# Reading a Helix Against the VapC Surface

How does one helix satisfy a surface that is both greasy and charged? The target here is the ribonuclease VapC from an unclassified Anaerolineae bacterium; VapC proteins are the toxin halves of bacterial toxin-antitoxin pairs. Its site offers leucines (Leu15, Leu16, Leu30, Leu31) set among basic residues (Arg27, Arg35, Arg57, Lys69) and acidic ones (Glu34, Asp62, Asp65). A good partner must bury the grease without setting like charges against each other.

The binder is a small protein of 68 residues that meets this site mostly through its third helix and the short tail after it. Every structure and every outcome below comes from computation; nothing was measured, and whether any of these designs truly binds is unknown.

Target sequence: MIEQFVLDAWALLALLQAEEPAASRVRELLLEGERDQVKLLLSIINLGEVYYRVGKRSDRADATDALEKIRHLKLTIVPASDEMVMAAADLKLEYAISYADAFAVALADRTGAILVSGDPELGQLHGRIEIERLRRDE

Starting binder sequence: SEKEKEEKFKKLLKELKEVFKKKKVNIKKGKKILAEIEKVYNSLNKKSKEKYKIQYGISMLEIIIYNA

The starting binder is the first parent. Each mutant is compared with the current parent and replaces it only if predicted to bind better.

## 1. Glu50Asp + Ile58Leu

**Problem.** Assess whether Glu50Asp + Ile58Leu, both in the binder's third helix, damages predicted binding to the target.

**Solution.** It doesn't; predicted binding improves, and this mutant becomes the parent. Ile58 lies against the target's Asp62, Asp65 and Ala66; Leu58 keeps these and adds Leu16. Asp50 keeps the backbone hydrogen bond to the target's Arg57 but loses Glu50's salt bridge to it. The extra greasy contact at Leu16 may outweigh that loss, though the pair was not separated.

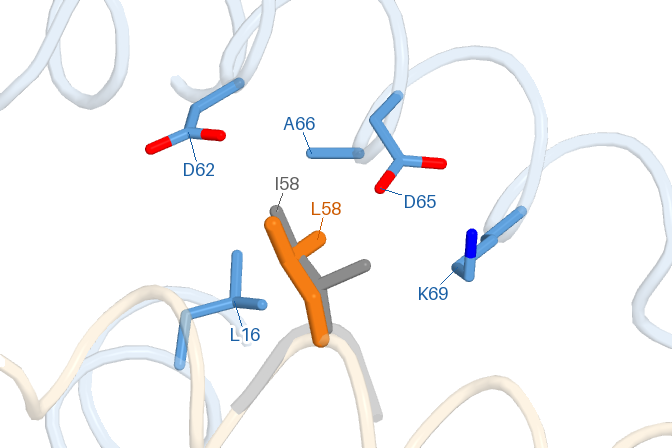
Ile58Leu in close-up, with the old side chain gray, the new one orange and the target's Leu16, Asp62, Asp65, Ala66 and Lys69 blue. Throughout, dashed lines are the polar contacts of just the one model drawn; the text follows the consensus of the predictions, so the two can differ.

## 2. Ile54Trp + Ile64Tyr

**Problem.** Suppose Ile54Trp + Ile64Tyr were present in the third helix. Would this binder become a poorer predicted binder of the target?

**Solution.** Yes, a poorer one by prediction, so the parent stays. Trp54 still covers the target's Leu16 and Ser58 and reaches Gln17, Val54 and Arg57, but it leaves Asp62. Ile64 sits against Arg27, Leu30 and Leu31; Tyr64 gives up all of these for marginal contact with Glu34, His72 and Leu73. A larger, more polar ring probably fits poorly among those leucines. Asp50's backbone hydrogen bond to Arg57 also disappears.

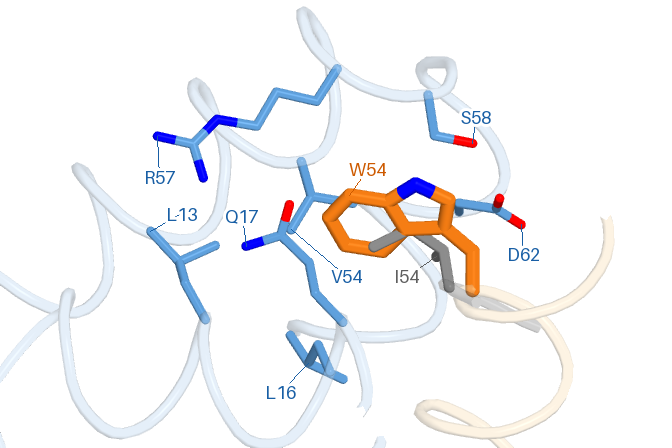
Ile54Trp, shown with the target's Leu13, Leu16, Gln17, Val54, Arg57, Ser58 and Asp62.

## 3. Asp50Trp + Glu62Trp

**Problem.** If Asp50Trp + Glu62Trp were made, replacing two acids of the third helix with aromatic rings, would predicted binding to the target suffer?

**Solution.** Yes, predicted binding would suffer, and the parent is kept. Trp50 retains the backbone hydrogen bond to the target's Arg57 and now lies against that residue too. Trp62 still rests on Lys69, but Glu62's salt bridge is gone. Losing a negative charge beside Lys69 is a plausible part of the cost. Ile54 also lets go of Leu16, and Tyr56 of Ala18.

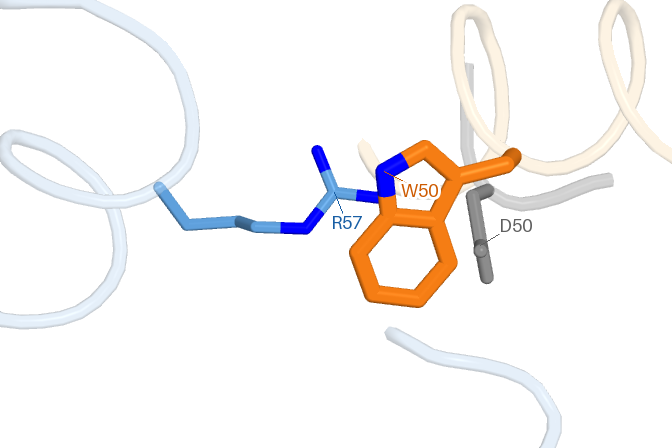
Asp50Trp, shown with the target's Arg57.

## 4. Lys53Val + Ile65Arg

**Problem.** Would Lys53Val + Ile65Arg, which removes one positive charge from the third helix and adds another, be a step backward for this binder's predicted binding?

**Solution.** No, a step forward in the prediction; this mutant is the new parent. Lys53 touches the target's Gln17 but sits near Arg57, a like charge. Val53 keeps Gln17 without that clash, which likely helps. Arg65 trades Ile65's contacts with Lys69 and Leu73 for a hydrogen bond to His72, which it still covers. The two substitutions arrive together, so neither earns sole credit.

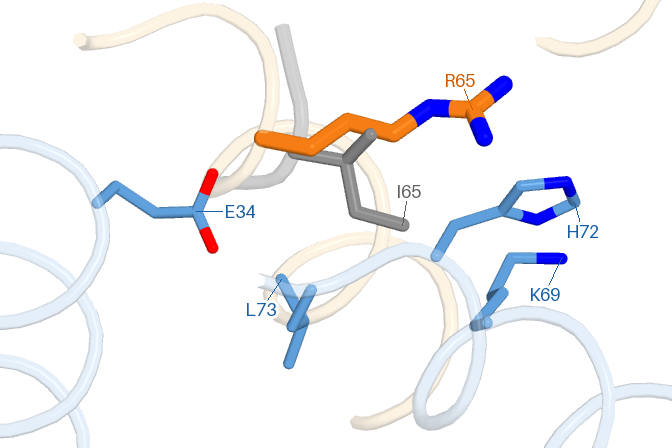
Ile65Arg, shown with the target's Glu34, Lys69, His72 and Leu73.

## 5. Leu58Phe + Asn67Ile

**Problem.** Consider Leu58Phe in the third helix + Asn67Ile in the tail. Does the pair raise, lower, or preserve predicted binding to the target?

**Solution.** It lowers it, according to the model, and the parent stands. Yet Phe58 keeps every neighbor Leu58 had, namely Leu16, Asp62, Asp65 and Ala66, and adds Lys69. Ile67 keeps Asn67's contact with Leu31 and backbone hydrogen bond to Arg35. Elsewhere, Arg65 loses its hydrogen bond to His72 and Ile54 its contact with Ser58. These small losses do not clearly explain the result.

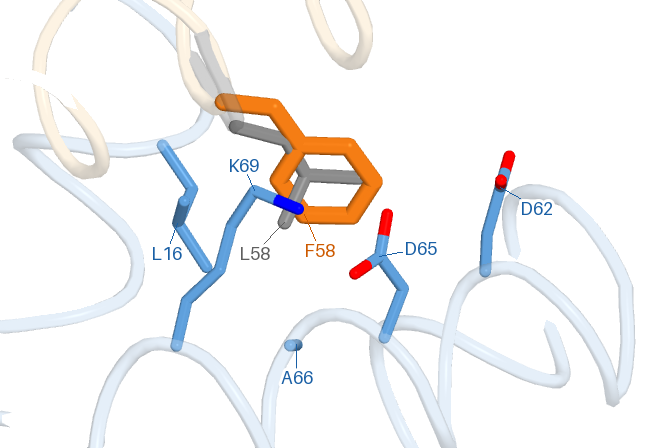
Leu58Phe, shown with the target's Leu16, Asp62, Asp65, Ala66 and Lys69.

## 6. Val53Ala + Tyr56Arg

**Problem.** Assess whether Val53Ala + Tyr56Arg, again in the third helix, damages predicted binding to the target.

**Solution.** It does; predicted binding suffers, and the parent is unchanged. Ala53 still meets the target's Gln17, and Arg56 still meets Ala18, as the residues before them did. Alanine is smaller than valine and offers less greasy surface, which may matter. Nearby, Leu58 loses Leu16 and Ile64 loses Arg27, while Leu61 gains Leu16.

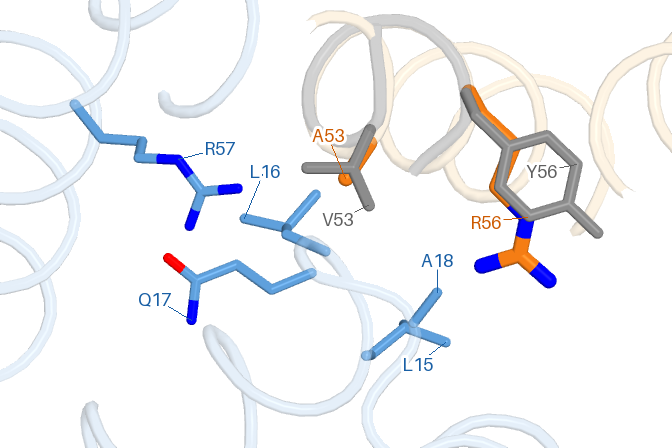
Val53Ala + Tyr56Arg, shown with the target's Leu15, Leu16, Gln17, Ala18 and Arg57.

## 7. Met60Ile + Asn67Asp

**Problem.** Suppose Met60Ile in the third helix + Asn67Asp in the tail were present. Would this binder become a poorer predicted binder of the target?

**Solution.** No, a better one by prediction, and it takes over as the parent. Ile60 keeps Met60's contact with the target's Arg27 and adds Leu15. Asp67 keeps the contact with Leu31 and the backbone hydrogen bond to Arg35, then adds a salt bridge to that arginine. Opposite charges meeting there are a reasonable explanation, but Ile60 may contribute as well. The gains come despite Arg65 losing its hydrogen bond to His72.

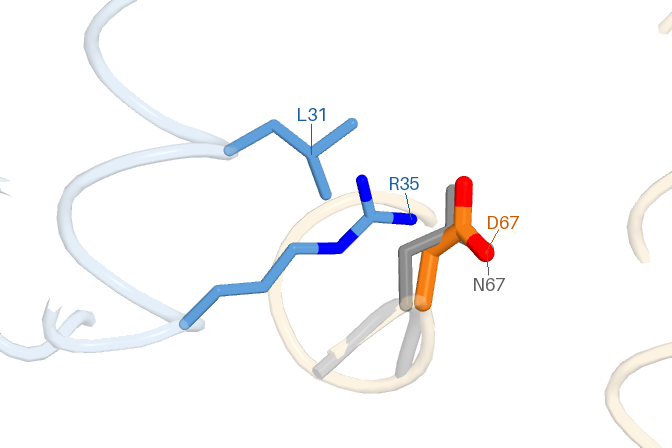
Asn67Asp, shown with the target's Leu31 and Arg35.

## 8. Glu38Tyr + Ile64Arg

**Problem.** If Glu38Tyr in the second helix + Ile64Arg in the third were made, would predicted binding to the target suffer?

**Solution.** Yes, predicted binding would suffer badly; the parent remains. Glu38 forms a salt bridge with the target's Arg27, whereas Tyr38 finds no lasting partner. Ile64 rests on Arg27 and Leu30, but Arg64 leaves both for Leu73. Replacing a greasy side chain with a charged one beside leucine and arginine is a likely cost. The tail loosens too: Asp67 loses its backbone hydrogen bond to Arg35, and Ala68 leaves Glu34.

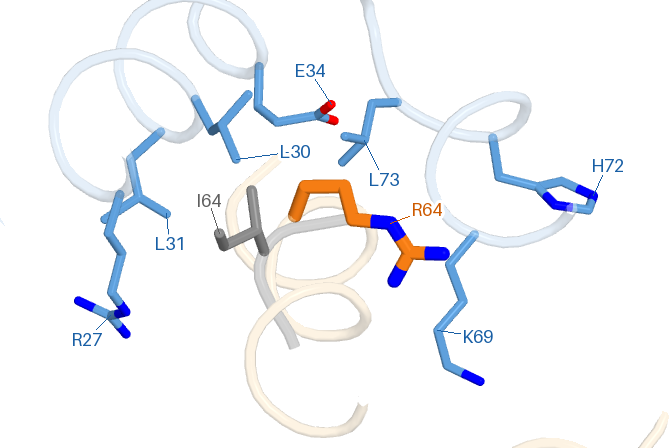
Ile64Arg, shown with the target's Arg27, Leu30, Leu31, Glu34, Lys69, His72 and Leu73.

## 9. Leu13Ile + Gln55Ser

**Problem.** Would Leu13Ile in the first helix + Gln55Ser in the third be a step backward for this binder's predicted binding?

**Solution.** No, more like standing still in the prediction, and the parent is retained. Neither Leu13 nor Ile13 holds a steady target contact. Gln55 only grazes the target's Asp62, and Ser55 has no lasting contact at all. With so little at stake at either position, a small effect makes sense, even though Leu58 loses touch with Lys69.

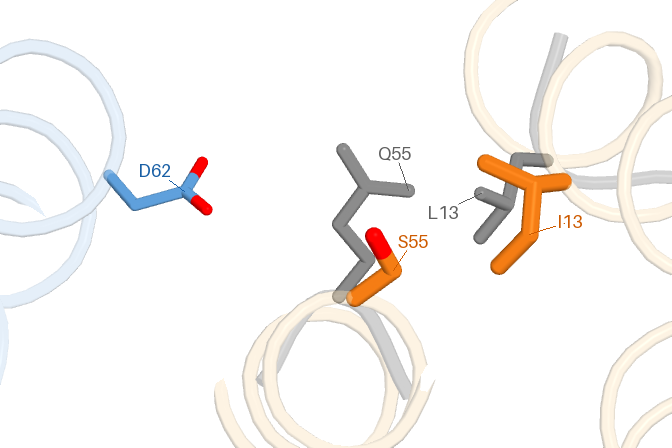
Gln55Ser + Leu13Ile, shown with the target's Asp62.

## 10. Glu62Asp + Asp67Lys

**Problem.** Consider Glu62Asp in the third helix + Asp67Lys in the tail. Does the pair raise, lower, or preserve predicted binding to the target?

**Solution.** It roughly preserves it, as modelled, so the parent holds its place. Asp62 stays on the target's Lys69 and forms a salt bridge there. Lys67 loses Asp67's salt bridge to Arg35 and its contact with Leu31, but keeps the backbone hydrogen bond, lies against Glu34 and Arg35, and comes near the like-charged Lys74. A charge pairing gained at one position may offset the one lost at the other.

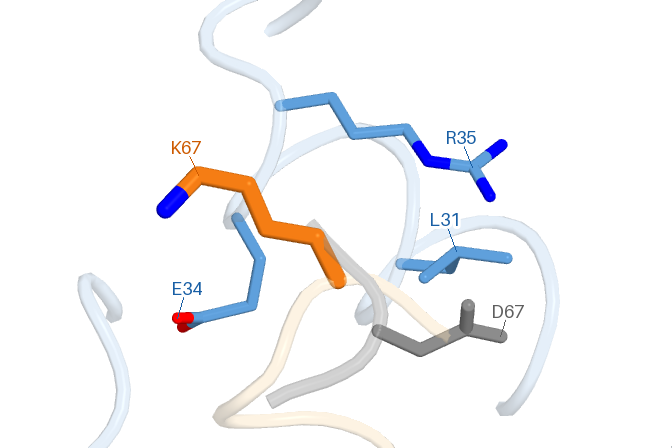
Asp67Lys, shown with the target's Leu31, Glu34 and Arg35.

## 11. Gly57Trp + Ala68Asp

**Problem.** Assess whether Gly57Trp in the third helix + Ala68Asp at the end of the tail damages predicted binding to the target.

**Solution.** It does; predicted binding suffers heavily, and the parent stays. Gly57 merely brushes the target's Leu15 and Leu16, while Trp57 covers both, plus Ala18 and Arg27. Asp68 swaps Ala68's contact with Glu34 for a faint one with Arg35. More contact at 57 does not rescue the mutant: Ile54 loses Leu16 and Ser58, and Tyr56 loses Ala18. The large ring may be displacing its neighbors.

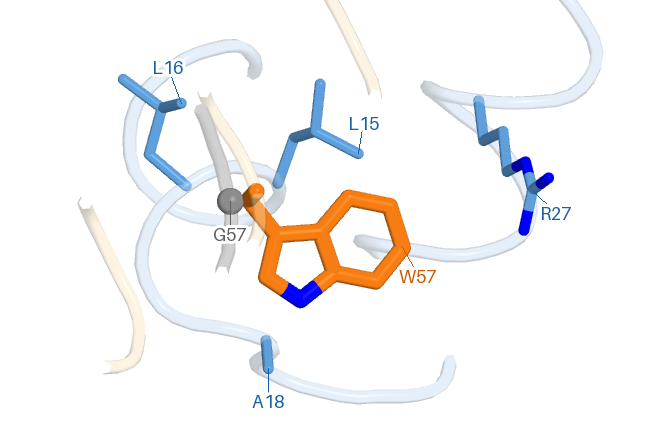
Gly57Trp, shown with the target's Leu15, Leu16, Ala18 and Arg27.

## 12. Asp50Ser + Ile60Leu

**Problem.** Suppose Asp50Ser + Ile60Leu were present in the third helix. Would this binder become a poorer predicted binder of the target?

**Solution.** No, about as good as before by prediction; the parent is not replaced. Ser50 keeps the backbone hydrogen bond to the target's Arg57 and adds one from its side chain. Leu60 keeps Leu15 but loses Arg27. Serine is polar enough to suit Arg57 without a charge, which may help to balance small losses elsewhere.

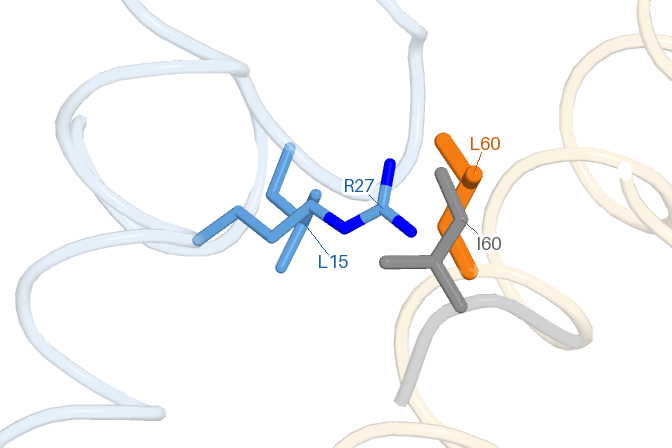
Ile60Leu, shown with the target's Leu15 and Arg27.

## 13. Val53Met + Arg65Lys

**Problem.** If Val53Met + Arg65Lys were made in the third helix, would predicted binding to the target suffer?

**Solution.** Yes, predicted binding would suffer, and the parent is kept. Met53 holds the target's Gln17 but exchanges Ala18 for Arg57. Lys65 slips from Arg65's firm contact with His72 to weak ones with Glu34, His72 and Leu73. Both side chains at 65 are positive, so charge alone seems not to secure that contact. Asp50 gains a salt bridge to Arg57, without rescuing the pair.

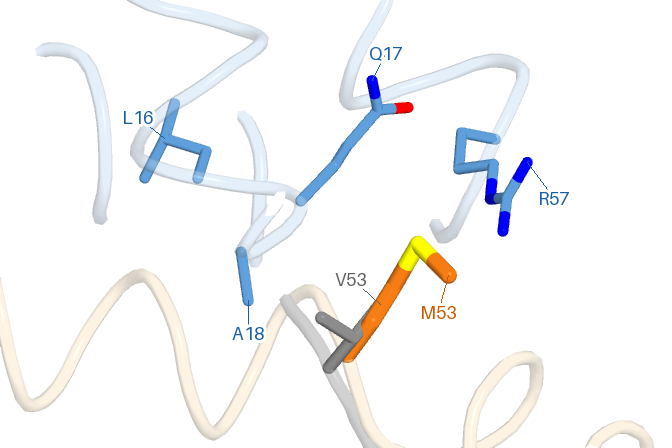
Val53Met, shown with the target's Leu16, Gln17, Ala18 and Arg57.

## 14. Gly57Met + Leu58Arg

**Problem.** Would Gly57Met + Leu58Arg, neighbors in the third helix, be a step backward for this binder's predicted binding?

**Solution.** Yes, predicted binding worsens greatly; the parent survives. Leu58 had rested on the target's Leu16, Asp62, Asp65, Ala66 and Lys69, while Gly57 only skimmed Leu15 and Leu16. For the mutant, the model cannot settle on a reliable placement, so no new contacts can be read. A bulky side chain in place of glycine is a plausible contributor, but Arg58 cannot be excluded.

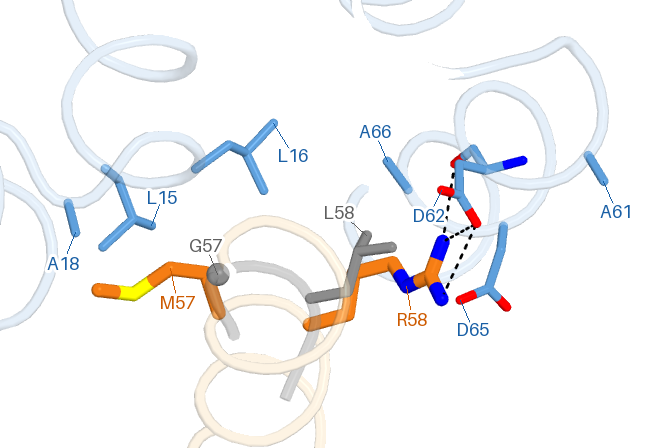
Leu58Arg + Gly57Met, shown with the target's Leu15, Leu16, Ala18, Ala61, Asp62, Asp65 and Ala66.

## 15. Ile54Met + Leu58Gln

**Problem.** Consider Ile54Met + Leu58Gln in the third helix. Does the pair raise, lower, or preserve predicted binding to the target?

**Solution.** It lowers it, the model suggests, and the parent remains. Met54 keeps the target's Leu16 and reaches Val54, but leaves Arg57, Ser58 and Asp62. Gln58 hydrogen-bonds to the backbone of Asp62 and Ala66 and to Lys69, yet gives up Leu16. The new polar contacts apparently do not repay the lost greasy ones across the pair.

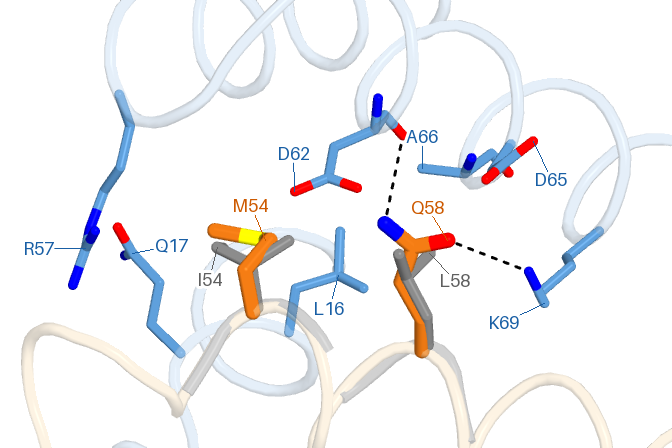
Leu58Gln + Ile54Met, shown with the target's Leu16, Gln17, Arg57, Asp62, Asp65, Ala66 and Lys69.

## 16. Gly57Phe + Leu58Lys

**Problem.** Assess whether Gly57Phe + Leu58Lys, at the same neighboring positions, damages predicted binding to the target.

**Solution.** It does; predicted binding suffers severely, and the parent is unchanged. Phe57 covers the target's Leu15 and Leu16. Lys58 forms salt bridges with Asp62 and Asp65 but loses Leu16 and Ala66. Nearby, Val53 leaves Ala18, Leu61 leaves Leu15, and Asp50 trades its backbone hydrogen bond to Arg57 for a salt bridge. Bulk at 57 again looks a likely burden, though this pair alone cannot prove it.

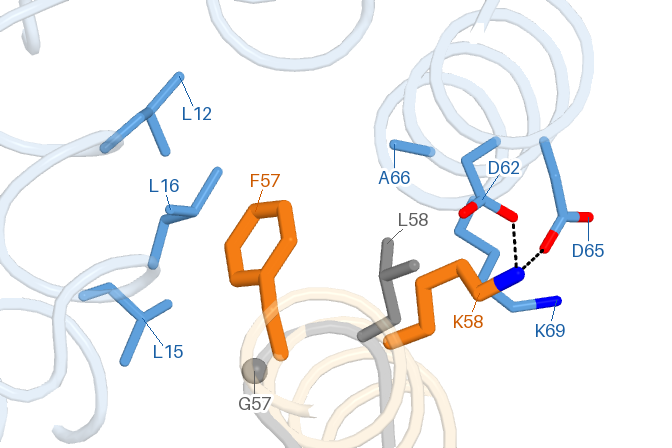
Leu58Lys + Gly57Phe, shown with the target's Leu12, Leu15, Leu16, Asp62, Asp65, Ala66 and Lys69.

## 17. Gln55Tyr + Leu58Lys

**Problem.** Suppose Gln55Tyr + Leu58Lys were present in the third helix, with Gly57 left alone. Would this binder become a poorer predicted binder of the target?

**Solution.** No, about as good as before by prediction, so the parent stays. Tyr55 hydrogen-bonds to the target's Asp62 and lies against it. Lys58 forms salt bridges with Asp62 and Asp65 and keeps Ala66 and Lys69, but not Leu16. Ile54 pays a price, moving from Arg57, Ser58 and Asp62 to Val54. The new pairings with acids may offset these losses. Lys58 is therefore tolerable in this company, which adds to the suspicion about Phe57.

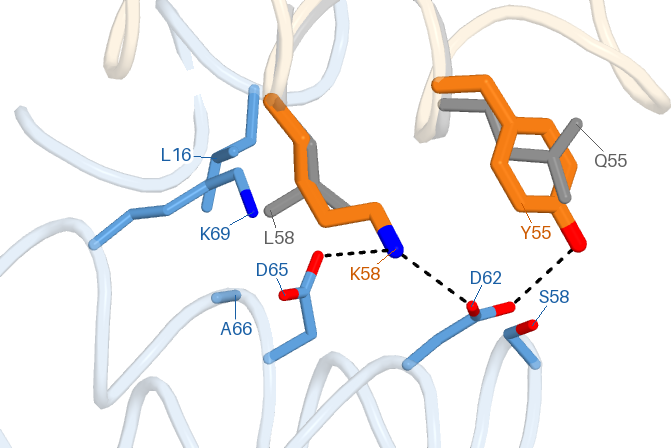
Leu58Lys + Gln55Tyr, shown with the target's Leu16, Ser58, Asp62, Asp65, Ala66 and Lys69.

## 18. Ile54Arg + Asp67Glu

**Problem.** If Ile54Arg in the third helix + Asp67Glu in the tail were made, would predicted binding to the target suffer?

**Solution.** Yes, predicted binding would suffer greatly, and the parent is retained. Arg54 gains a hydrogen bond to the target's Gln17 but abandons Leu16, Ser58 and Asp62 and sits near the like-charged Arg57, a probable penalty. Glu67 keeps Leu31 but loses both the salt bridge and the backbone hydrogen bond to Arg35. Asp50's backbone hydrogen bond to Arg57 goes as well.

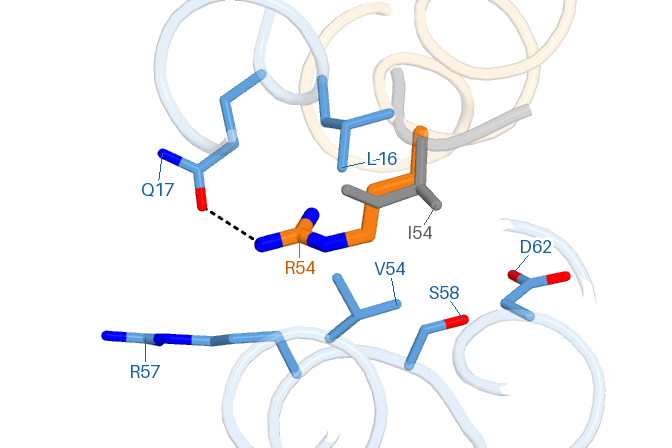
Ile54Arg, shown with the target's Leu16, Gln17, Val54, Arg57, Ser58 and Asp62.

## The design that stands

The best design is the parent set by Met60Ile + Asn67Asp, which also carries Glu50Asp, Ile58Leu, Lys53Val and Ile65Arg. It is predicted to bind far better than the starting binder.

Final binder sequence: SEKEKEEKFKKLLKELKEVFKKKKVNIKKGKKILAEIEKVYNSLNKKSKDKYVIQYGLSILEIIRYDA

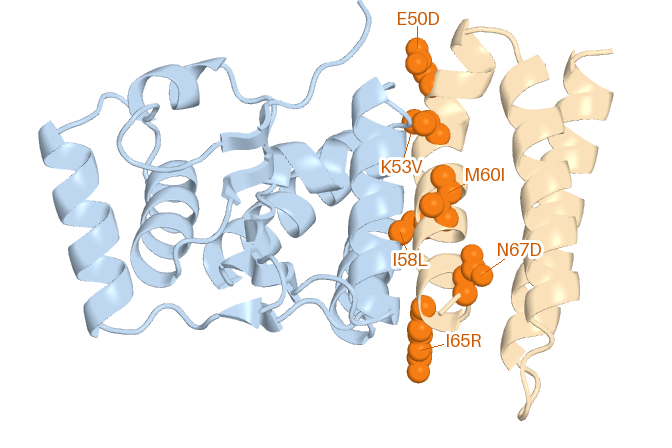
The whole final complex, with the target pale blue, the binder pale orange and the side chains that differ from the start as orange spheres.

## What this target wants from a binder

The predictions favor a greasy stripe along the third helix. Ile54, Leu58, Ile60, Leu61 and Ile64 carry it, meeting the target's Leu15, Leu16 and Leu30 and the residues around them. At 54, Trp, Met and Arg all appear in losing pairs; at 64, so do Tyr and Arg. Position 58 favors Leu, although Lys holds level alongside Tyr55. At 60, Ile and Leu both seem acceptable. At 53, Val is favored over the smaller Ala and the longer Met, again with partners present.

Around the stripe, charge should answer charge. Glu38 faces Arg27, an acid at 62 suits Lys69, and Asp67 pairs with Arg35, though Lys67 is tolerated alongside Asp62. At 50, Asp or Ser serves beside Arg57. At 65, Arg is favored for His72, and Lys holds it less firmly.

Two things are best avoided. One is a positive charge near Arg57, as with Lys53 or Arg54. The other is bulk at Gly57: Trp, Met and Phe each come with a large predicted loss, though always with a second substitution. More contact there does not mean better predicted binding.